Minibinder design against an LprI-like domain

One leucine, where a loop ran into a helix, was touched by three side chains of the starting binder and hydrogen-bonded to its backbone. It belonged to the target, a lysozyme inhibitor LprI-like N-terminal domain-containing protein from Enterobacteriaceae. All structures and outcomes here were computed, and no affinity was measured.

Target: MKAYFLALPLLLSSAAAWSMSCDNPRSPYDTTYCAALEMVQGDRDLNQQYKNTMSVLSPAQKQIVKNAQISWLKVRDHECAEGSTLLLGCANEKMAARIALLKSIERECRNAGCDNANLSRIE

Starting 77-residue minibinder: MSKKYLDAAGVFFLKDGKLYVKYFDVEDLDEDEIIEIVLNFLEKVGDVNSAFLVLYYIYYDDDDIYRVAEAFYPIIN

Structure prediction before any mutation:
Amino acid sequence: MKAYFLALPLLLSSAAAWSMSCDNPRSPYDTTYCAALEMVQGDRDLNQQYKNTMSVLSPAQKQIVKNAQISWLKVRDHECAEGSTLLLGCANEKMAARIALLKSIERECRNAGCDNANLSRIE
Amino acid sequence: MSKKYLDAAGVFFLKDGKLYVKYFDVEDLDEDEIIEIVLNFLEKVGDVNSAFLVLYYIYYDDDDIYRVAEAFYPIIN
Repeated sequence: MKAYFLALPLLLSSAAAWSMSCDNPRSPYDTTYCAALEMVQGDRDLNQQYKNTMSVLSPAQKQIVKNAQISWLKVRDHECAEGSTLLLGCANEKMAARIALLKSIERECRNAGCDNANLSRIE
Repeated sequence: MSKKYLDAAGVFFLKDGKLYVKYFDVEDLDEDEIIEIVLNFLEKVGDVNSAFLVLYYIYYDDDDIYRVAEAFYPIIN
């Protein structure tokens, strides 16, 4: 593995200050950095919620949600595409909606019962 | 040991008031190759106001694969 982590002060120095900086970005650099952070945080939240939702499912139900997640990712990348790039606003909105749907599935499966038709939904 | 592999580079950039990302598969590339690919891409896009590079690493576990962002580089200010 390459040792890129030694002195990337942007990552280490910004934790507390960046929450205020990202509320009011001052430059194109701040805007882009904060957009990258939002996407990275969205990825983390999605992965965590996917794992949480999977934890309450039977093996057969896990396969349904896994296939739905793969399909959802393809739809997101297709619908948010501009040429070979993704529009971040579009991608972030779709990720937030997917997280909310996965949370709803987890709650339903814990409390009321898992409807396989709901497990296969991507929106 | 947990297995952690460099997988992708995400180039986040601002152009014409819109924010974009371009992902590259970089699993077999070194830093110089990654930077060259990124700079060539941004040159083809043209008129980029700001750009920021994120490197993503993959962890393998029992059930799933997770992509984790671990390195952040300013490219264009």

The leucine was target L88. The binder's second strand paired with target L86 and L88, while its other strands lay against the helical face from target P28 to R44. Below, target residues are identified as such, and all others are the binder's. Each candidate was compared with the baseline, the best design up to that point.

1. L19F/Y20R changed the second strand. L19 had touched target T31, T32, A35 and L88, and Y20 had hydrogen-bonded to target E82 and rested on target T85 and L87. The pair was predicted to make the binder stickier and became the baseline. In a shifted pose, F19 kept the backbone bond to target L88, while R20 formed a salt bridge with target E82 and a hydrogen bond to target T85. K18 also reached that glutamate. Charge pairing may have helped, but neither change was tested alone.

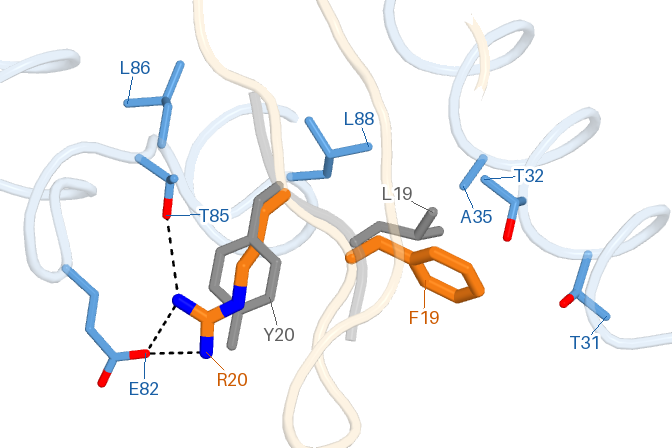
L19F/Y20R near target T31, A35, E82, T85 and L88, with old side chains gray, new ones orange and target residues blue. The close-ups each come from a single predicted structure, whose polar contacts are dashed; the text goes by what most predictions agree on, which may be fewer bonds.

2. K18S/E27D shortened two side chains. K18 had paired with target E82 and lain against target L87, while E27, in a loop, had no lasting contact. Predicted affinity fell sharply, and the complex could not be modelled reliably. Serine lacks lysine's charge and reach, a plausible cause, although E27D may have contributed.

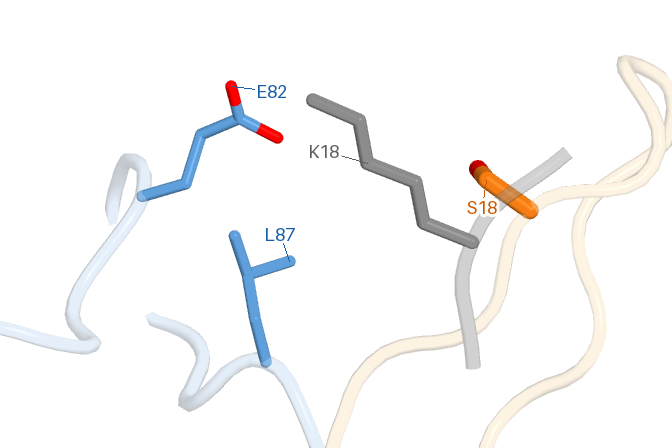
K18S on the baseline pose, with target E82 and L87.

3. P74E replaced a fourth-strand proline that lay against target Y29. The target was predicted to be engaged about as well as before, and the baseline stood. The pose moved, but glutamate still touched the tyrosine, suggesting that this contact did not need a proline ring.

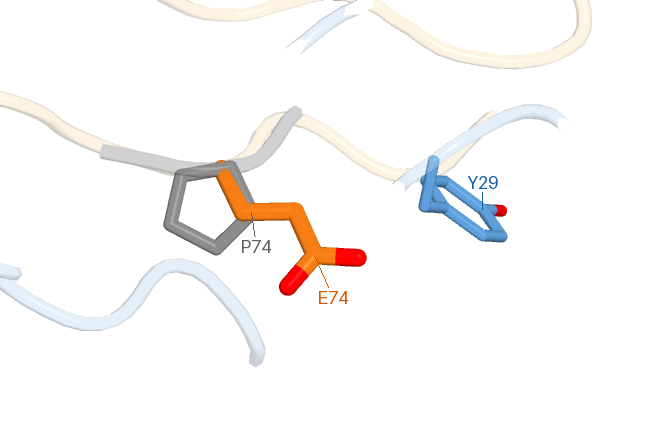
P74E beside target Y29.

4. Y66I/E70F altered two fourth-strand residues, neither in steady contact with the target. The complex was expected to be far less stable, and no trustworthy pose emerged. The contacts did not explain this. An effect on the binder's own sheet was possible.

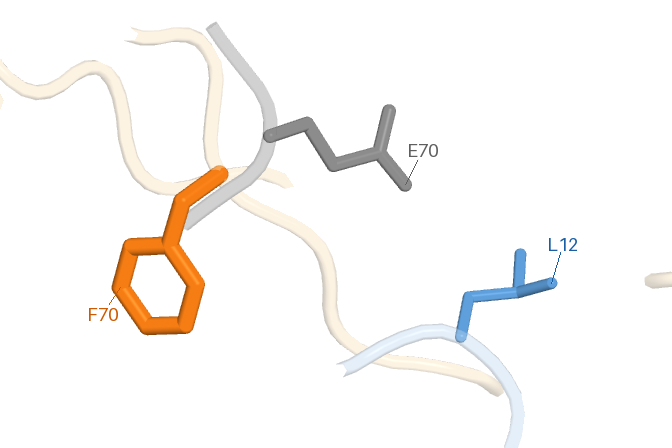
E70F on the baseline pose, near target L12.

5. Y56H/I65V changed a third-strand tyrosine that grazed target V40 and a fourth-strand isoleucine with no regular contact. Predicted binding worsened. H56 still only brushed the valine, and V65 made no contact. In the shifted pose, E70 gained a salt bridge with target R44, but R20 lost target T85. The smaller side chains may have acted indirectly, by reseating the sheet.

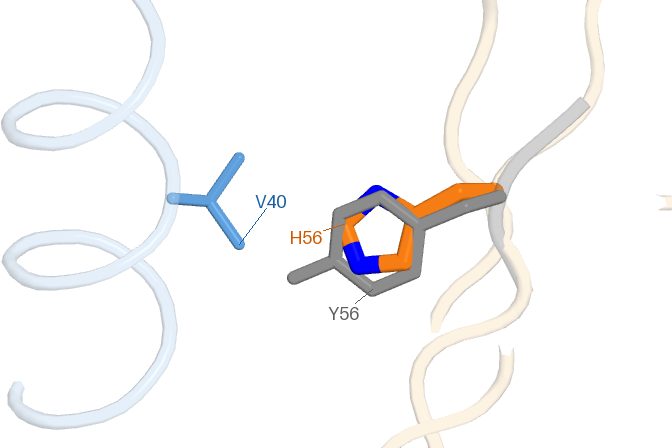
Y56H near target V40, with the old binder laid onto the new pose.

6. K18R exchanged the lysine that met target E82 and L87 for another positive residue. The computed effect on binding was strongly unfavorable, with no dependable pose. Since this change came alone, charge was evidently not enough. Both replacements tried at 18 fit a preference for lysine's slender, flexible shape, though there was no structure to confirm it.

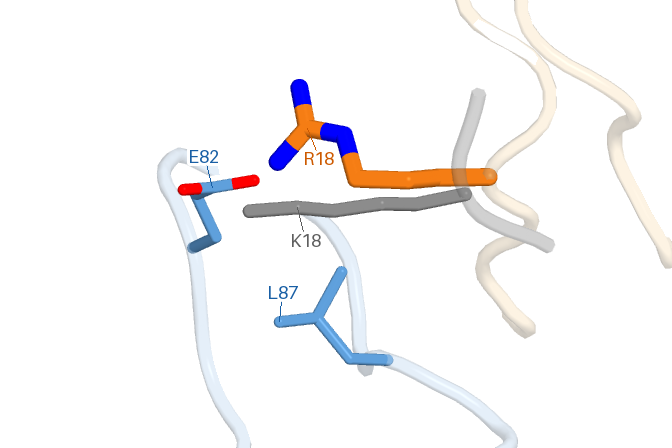
K18R on the baseline pose, with target E82 and L87.

7. Y23L/F72L removed two aromatic rings. Y23, on the second strand, had skimmed target M39, D43 and L86, and F72, on the fourth, had rested on target V40. The binder was predicted to be less sticky. The pose changed, L23 lost its light contacts, and L72 settled on target Y33 and A36. Leucine may have covered the helical face less well than a ring, at either position.

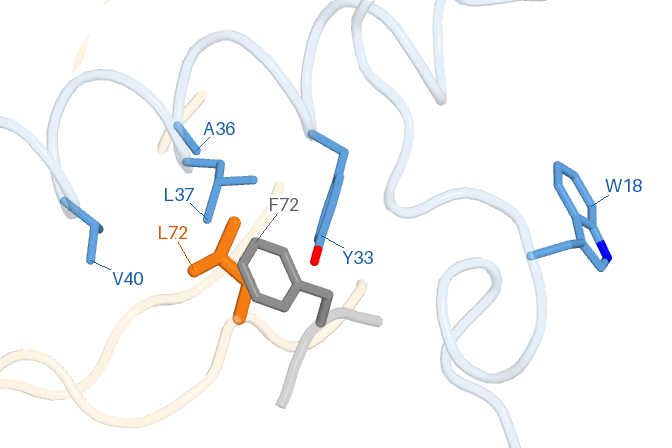
F72L among target Y33, A36, L37 and V40.

8. A8S/V68E put polar side chains on the first and fourth strands, where neither old residue had steadily touched the target. Predicted affinity increased, and this candidate became the baseline. S8 made no contact, but E68 formed a salt bridge with target R44. As the pose adjusted, D61 paired with target K51, D64 paired with target K66, and Y66 leaned on target K51. Acids meeting this basic patch offered the likeliest explanation, though V68E was not isolated.

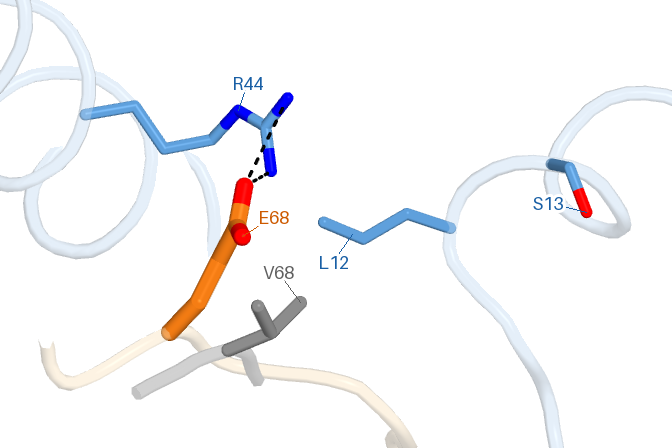
V68E with target R44, L12 and S13.

9. E31T changed a helix residue that had no persistent target contact. Modelled engagement matched the baseline, which was retained. T31 also stayed clear of the target. Elsewhere, L39 and I75 reached target Y4, and the I75 backbone bonded to target Y29, without evident benefit.

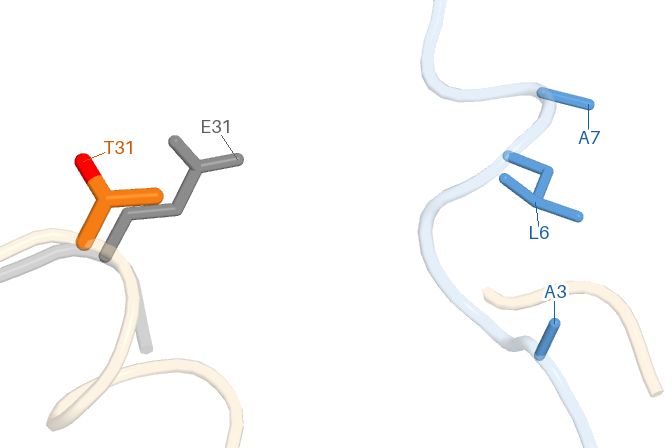
E31T near target A3, L6 and A7.

10. R20I/D64E altered two salt-bridging residues. R20 had engaged target E82, T85 and L87, and D64 had paired with target K66. The complex was expected to be much less stable. In a displaced pose, I20 touched only target T85, E64 had no partner, and D61 lost target K51. Isoleucine cannot hydrogen-bond to a glutamate, and the longer acid may have fitted poorly, so either change could have been responsible.

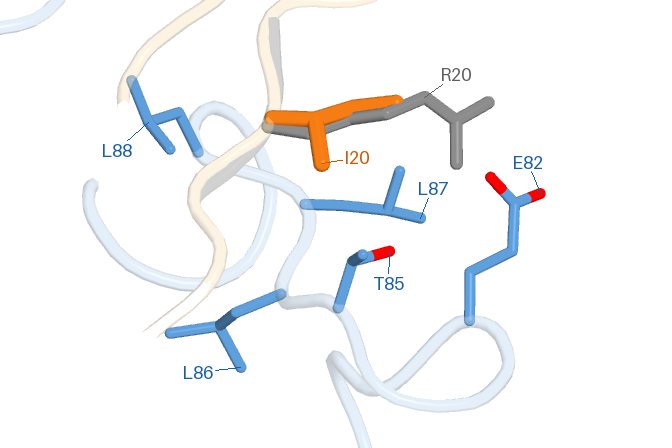
R20I beside target E82, T85 and L87.

11. A69G removed a fourth-strand methyl group that had rested on target V40. Predicted binding improved, and the change was carried forward. The pose shifted, and the G69 backbone hydrogen-bonded to target R44. Y66 gained target Y50, and the I75 backbone bonded to target Y29. Losing the methyl probably let the strand settle more comfortably against the helix.

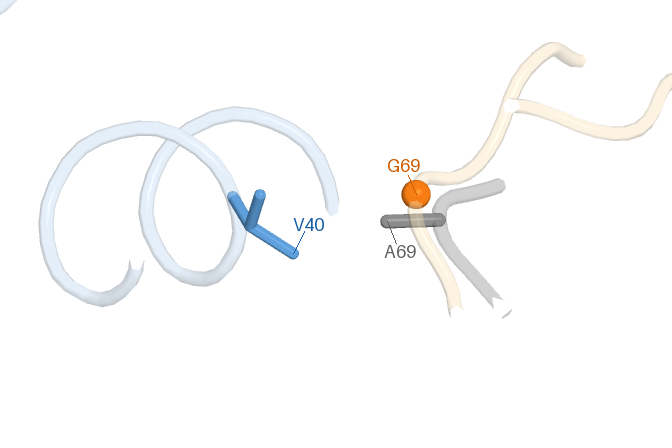
A69G next to target V40.

12. R20Y/I35K restored the original tyrosine and changed a helix residue. R20 had contacted target E82, T85 and L87, while I35 had just brushed target F5. The computed effect was essentially nil, so the baseline stayed. Y20 hydrogen-bonded to target E82 and covered the same neighbors, and K35 lay against target F5. K18 lost its salt bridge as well. Position 20 therefore seemed to need a long hydrogen-bonding side chain more than a charge, unless I35K masked a loss.

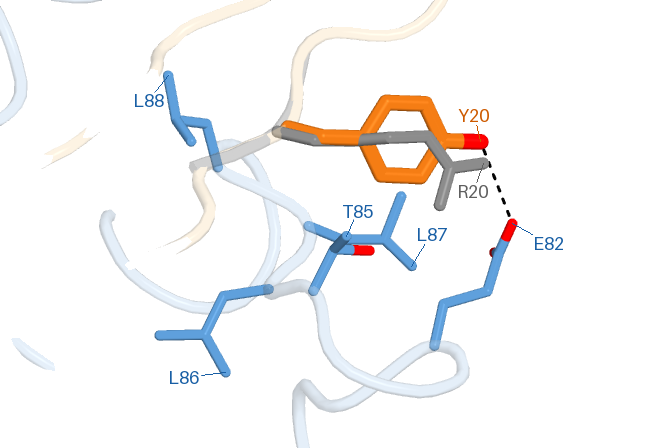
R20Y beside target E82, T85 and L87.

13. F52V shrank a third-strand residue that had touched target W18, Y29, T32 and Y33. The binder was predicted to be no more or less sticky, and the change was not kept. Valine gave up the tryptophan, retained the other neighbors and added target A36. A small hydrophobic group apparently sufficed.

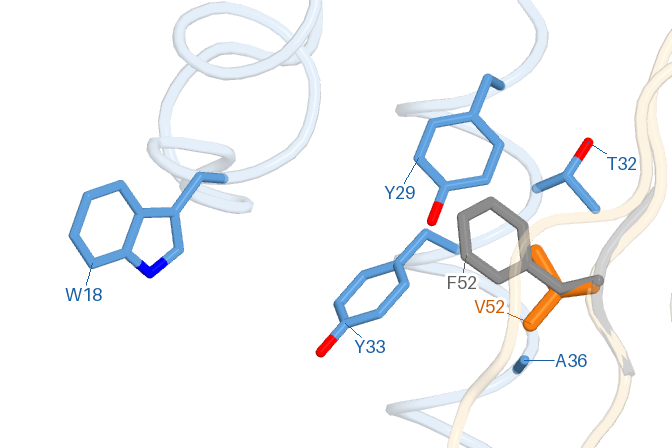
F52V among target W18, Y29, T32, Y33 and A36.

14. S2V/F52V combined that replacement of the ring at target W18, Y29, T32 and Y33 with a change to a terminal serine lacking steady contacts. Predicted affinity was maintained, and the baseline was unchanged. V2 stayed off the target, V52 again lost target W18, and V54 reached target V40. The I75 backbone bond to target Y29 disappeared, suggesting that it mattered little.

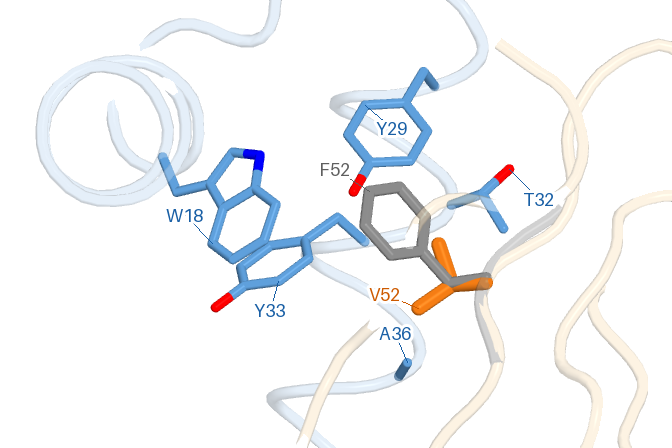
F52V with target W18, Y29, T32 and Y33.

15. S50A/F52V trimmed the same phenylalanine along with a nearby loop serine. S50 had touched target P28 and Y29 and hydrogen-bonded to target T32 and the backbone of target P28. The target was predicted to be held about equally well, and the baseline remained. A50 kept the packing without the hydrogen bonds, while V52 touched only target T32 and Y33. Those bonds may have been worth little more than bonds to water.

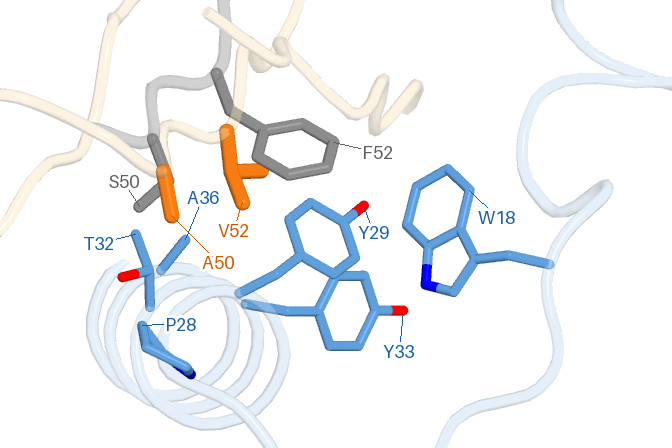
S50A/F52V near target P28, Y29, T32 and Y33.

16. N77Q lengthened the last residue, which had glanced off target Y29. The complex was expected to be as stable as before, and the change was not adopted. Q77 made no lasting contact, consistent with a terminus that contributed little.

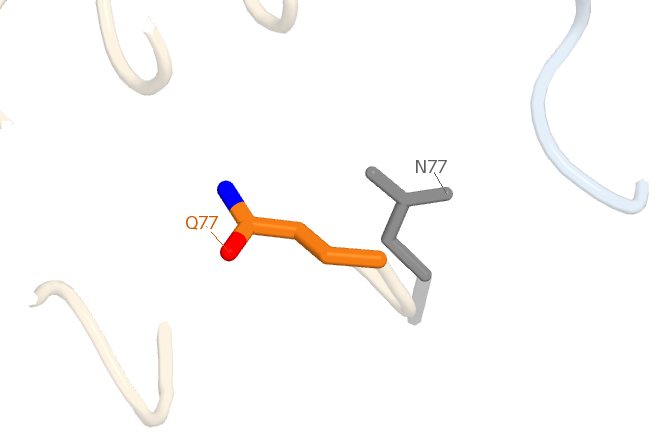
N77Q, with no target residue close enough to draw.

17. F12Y/I75L changed a first-strand ring seated on target A36, M39 and L88, and a loop residue whose backbone bonded to target Y29. Predicted binding worsened greatly. Y12 kept the same neighbors, but the pose moved, L75 lost its bond, R20 left target T85 and Y59 left target K51. A hydroxyl in a nonpolar pocket could have been costly, though I75L may have shared the blame.

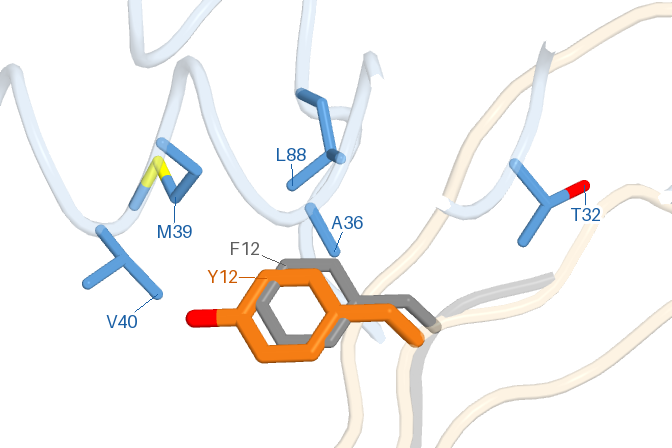
F12Y among target A36, M39 and L88.

18. F12Y/Y60E paired the same change at target A36, M39 and L88 with replacement of a third-strand tyrosine that had no steady contact. The computed effect was unfavorable. Y12 stayed in its pocket and E60 found no partner, while Y59, D64 and Y66 lost contacts with target K51, K66 and Y50, respectively. A burial penalty for the hydroxyl would fit both F12Y candidates, but the change was never tested alone.

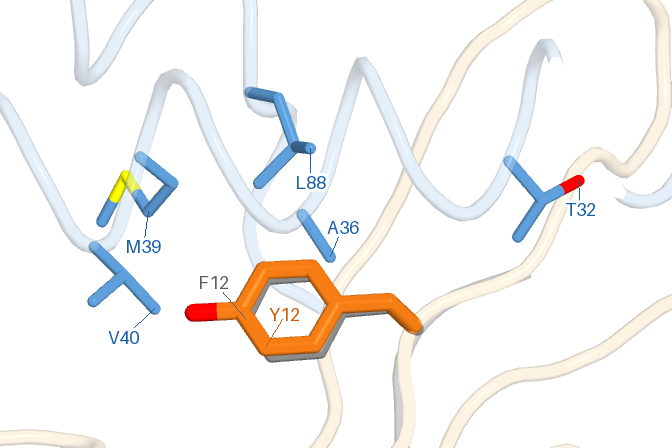
F12Y with target T32, A36, M39, V40 and L88.

19. Y59F/D62S changed a third-strand tyrosine hydrogen-bonded to target K51 and a loop aspartate paired with target K62. Predicted stickiness was about the same, leaving the baseline in place. Both contacts vanished, so these links to flexible lysines were probably dispensable.

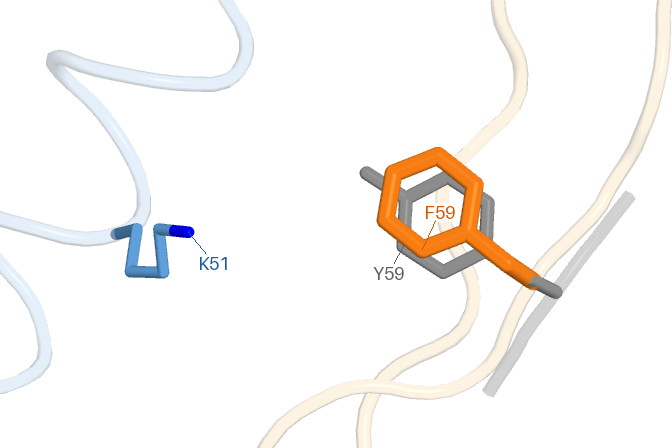
Y59F near target K51.

The best design was candidate 11, carrying A8S/L19F/Y20R/V68E/A69G. It was predicted to bind far better than the starting design, with a confidently modelled interface.

Final binder: MSKKYLDSAGVFFLKDGKFRVKYFDVEDLDEDEIIEIVLNFLEKVGDVNSAFLVLYYIYYDDDDIYREGEAFYPIIN

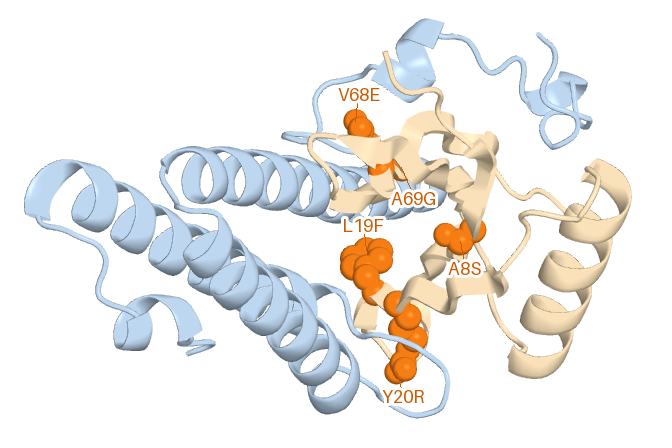
The final complex, with the target pale blue, the binder pale orange and side chains that differ from the start as orange spheres.

The predictions favored a binder anchored on both the target's loop and its helices. At the loop, the backbones of F19 and V21 paired with target L88 and L86, and their hydrophobic side chains joined F12 around target L88. Beside target E82, the preference was for lysine at 18 and a long hydrogen-bond donor, arginine or tyrosine, at 20. Along the helices, the favored arrangement had glycine at 69, glutamate at 68 facing target R44, aspartates at 61 and 64 facing target K51 and K66, and rings at 66 and 72. Positions 50, 52, 59, 62, 74 and 77 tolerated the replacements tried.

The clearest things to avoid were arginine at 18 and alanine at 69, each of which was tested alone against the favored residue. Paired changes also argued, less conclusively, against serine at 18, isoleucine at 20, glutamate at 64, tyrosine at 12, and replacing the aromatics at 23, 56, 60, 66 or 72.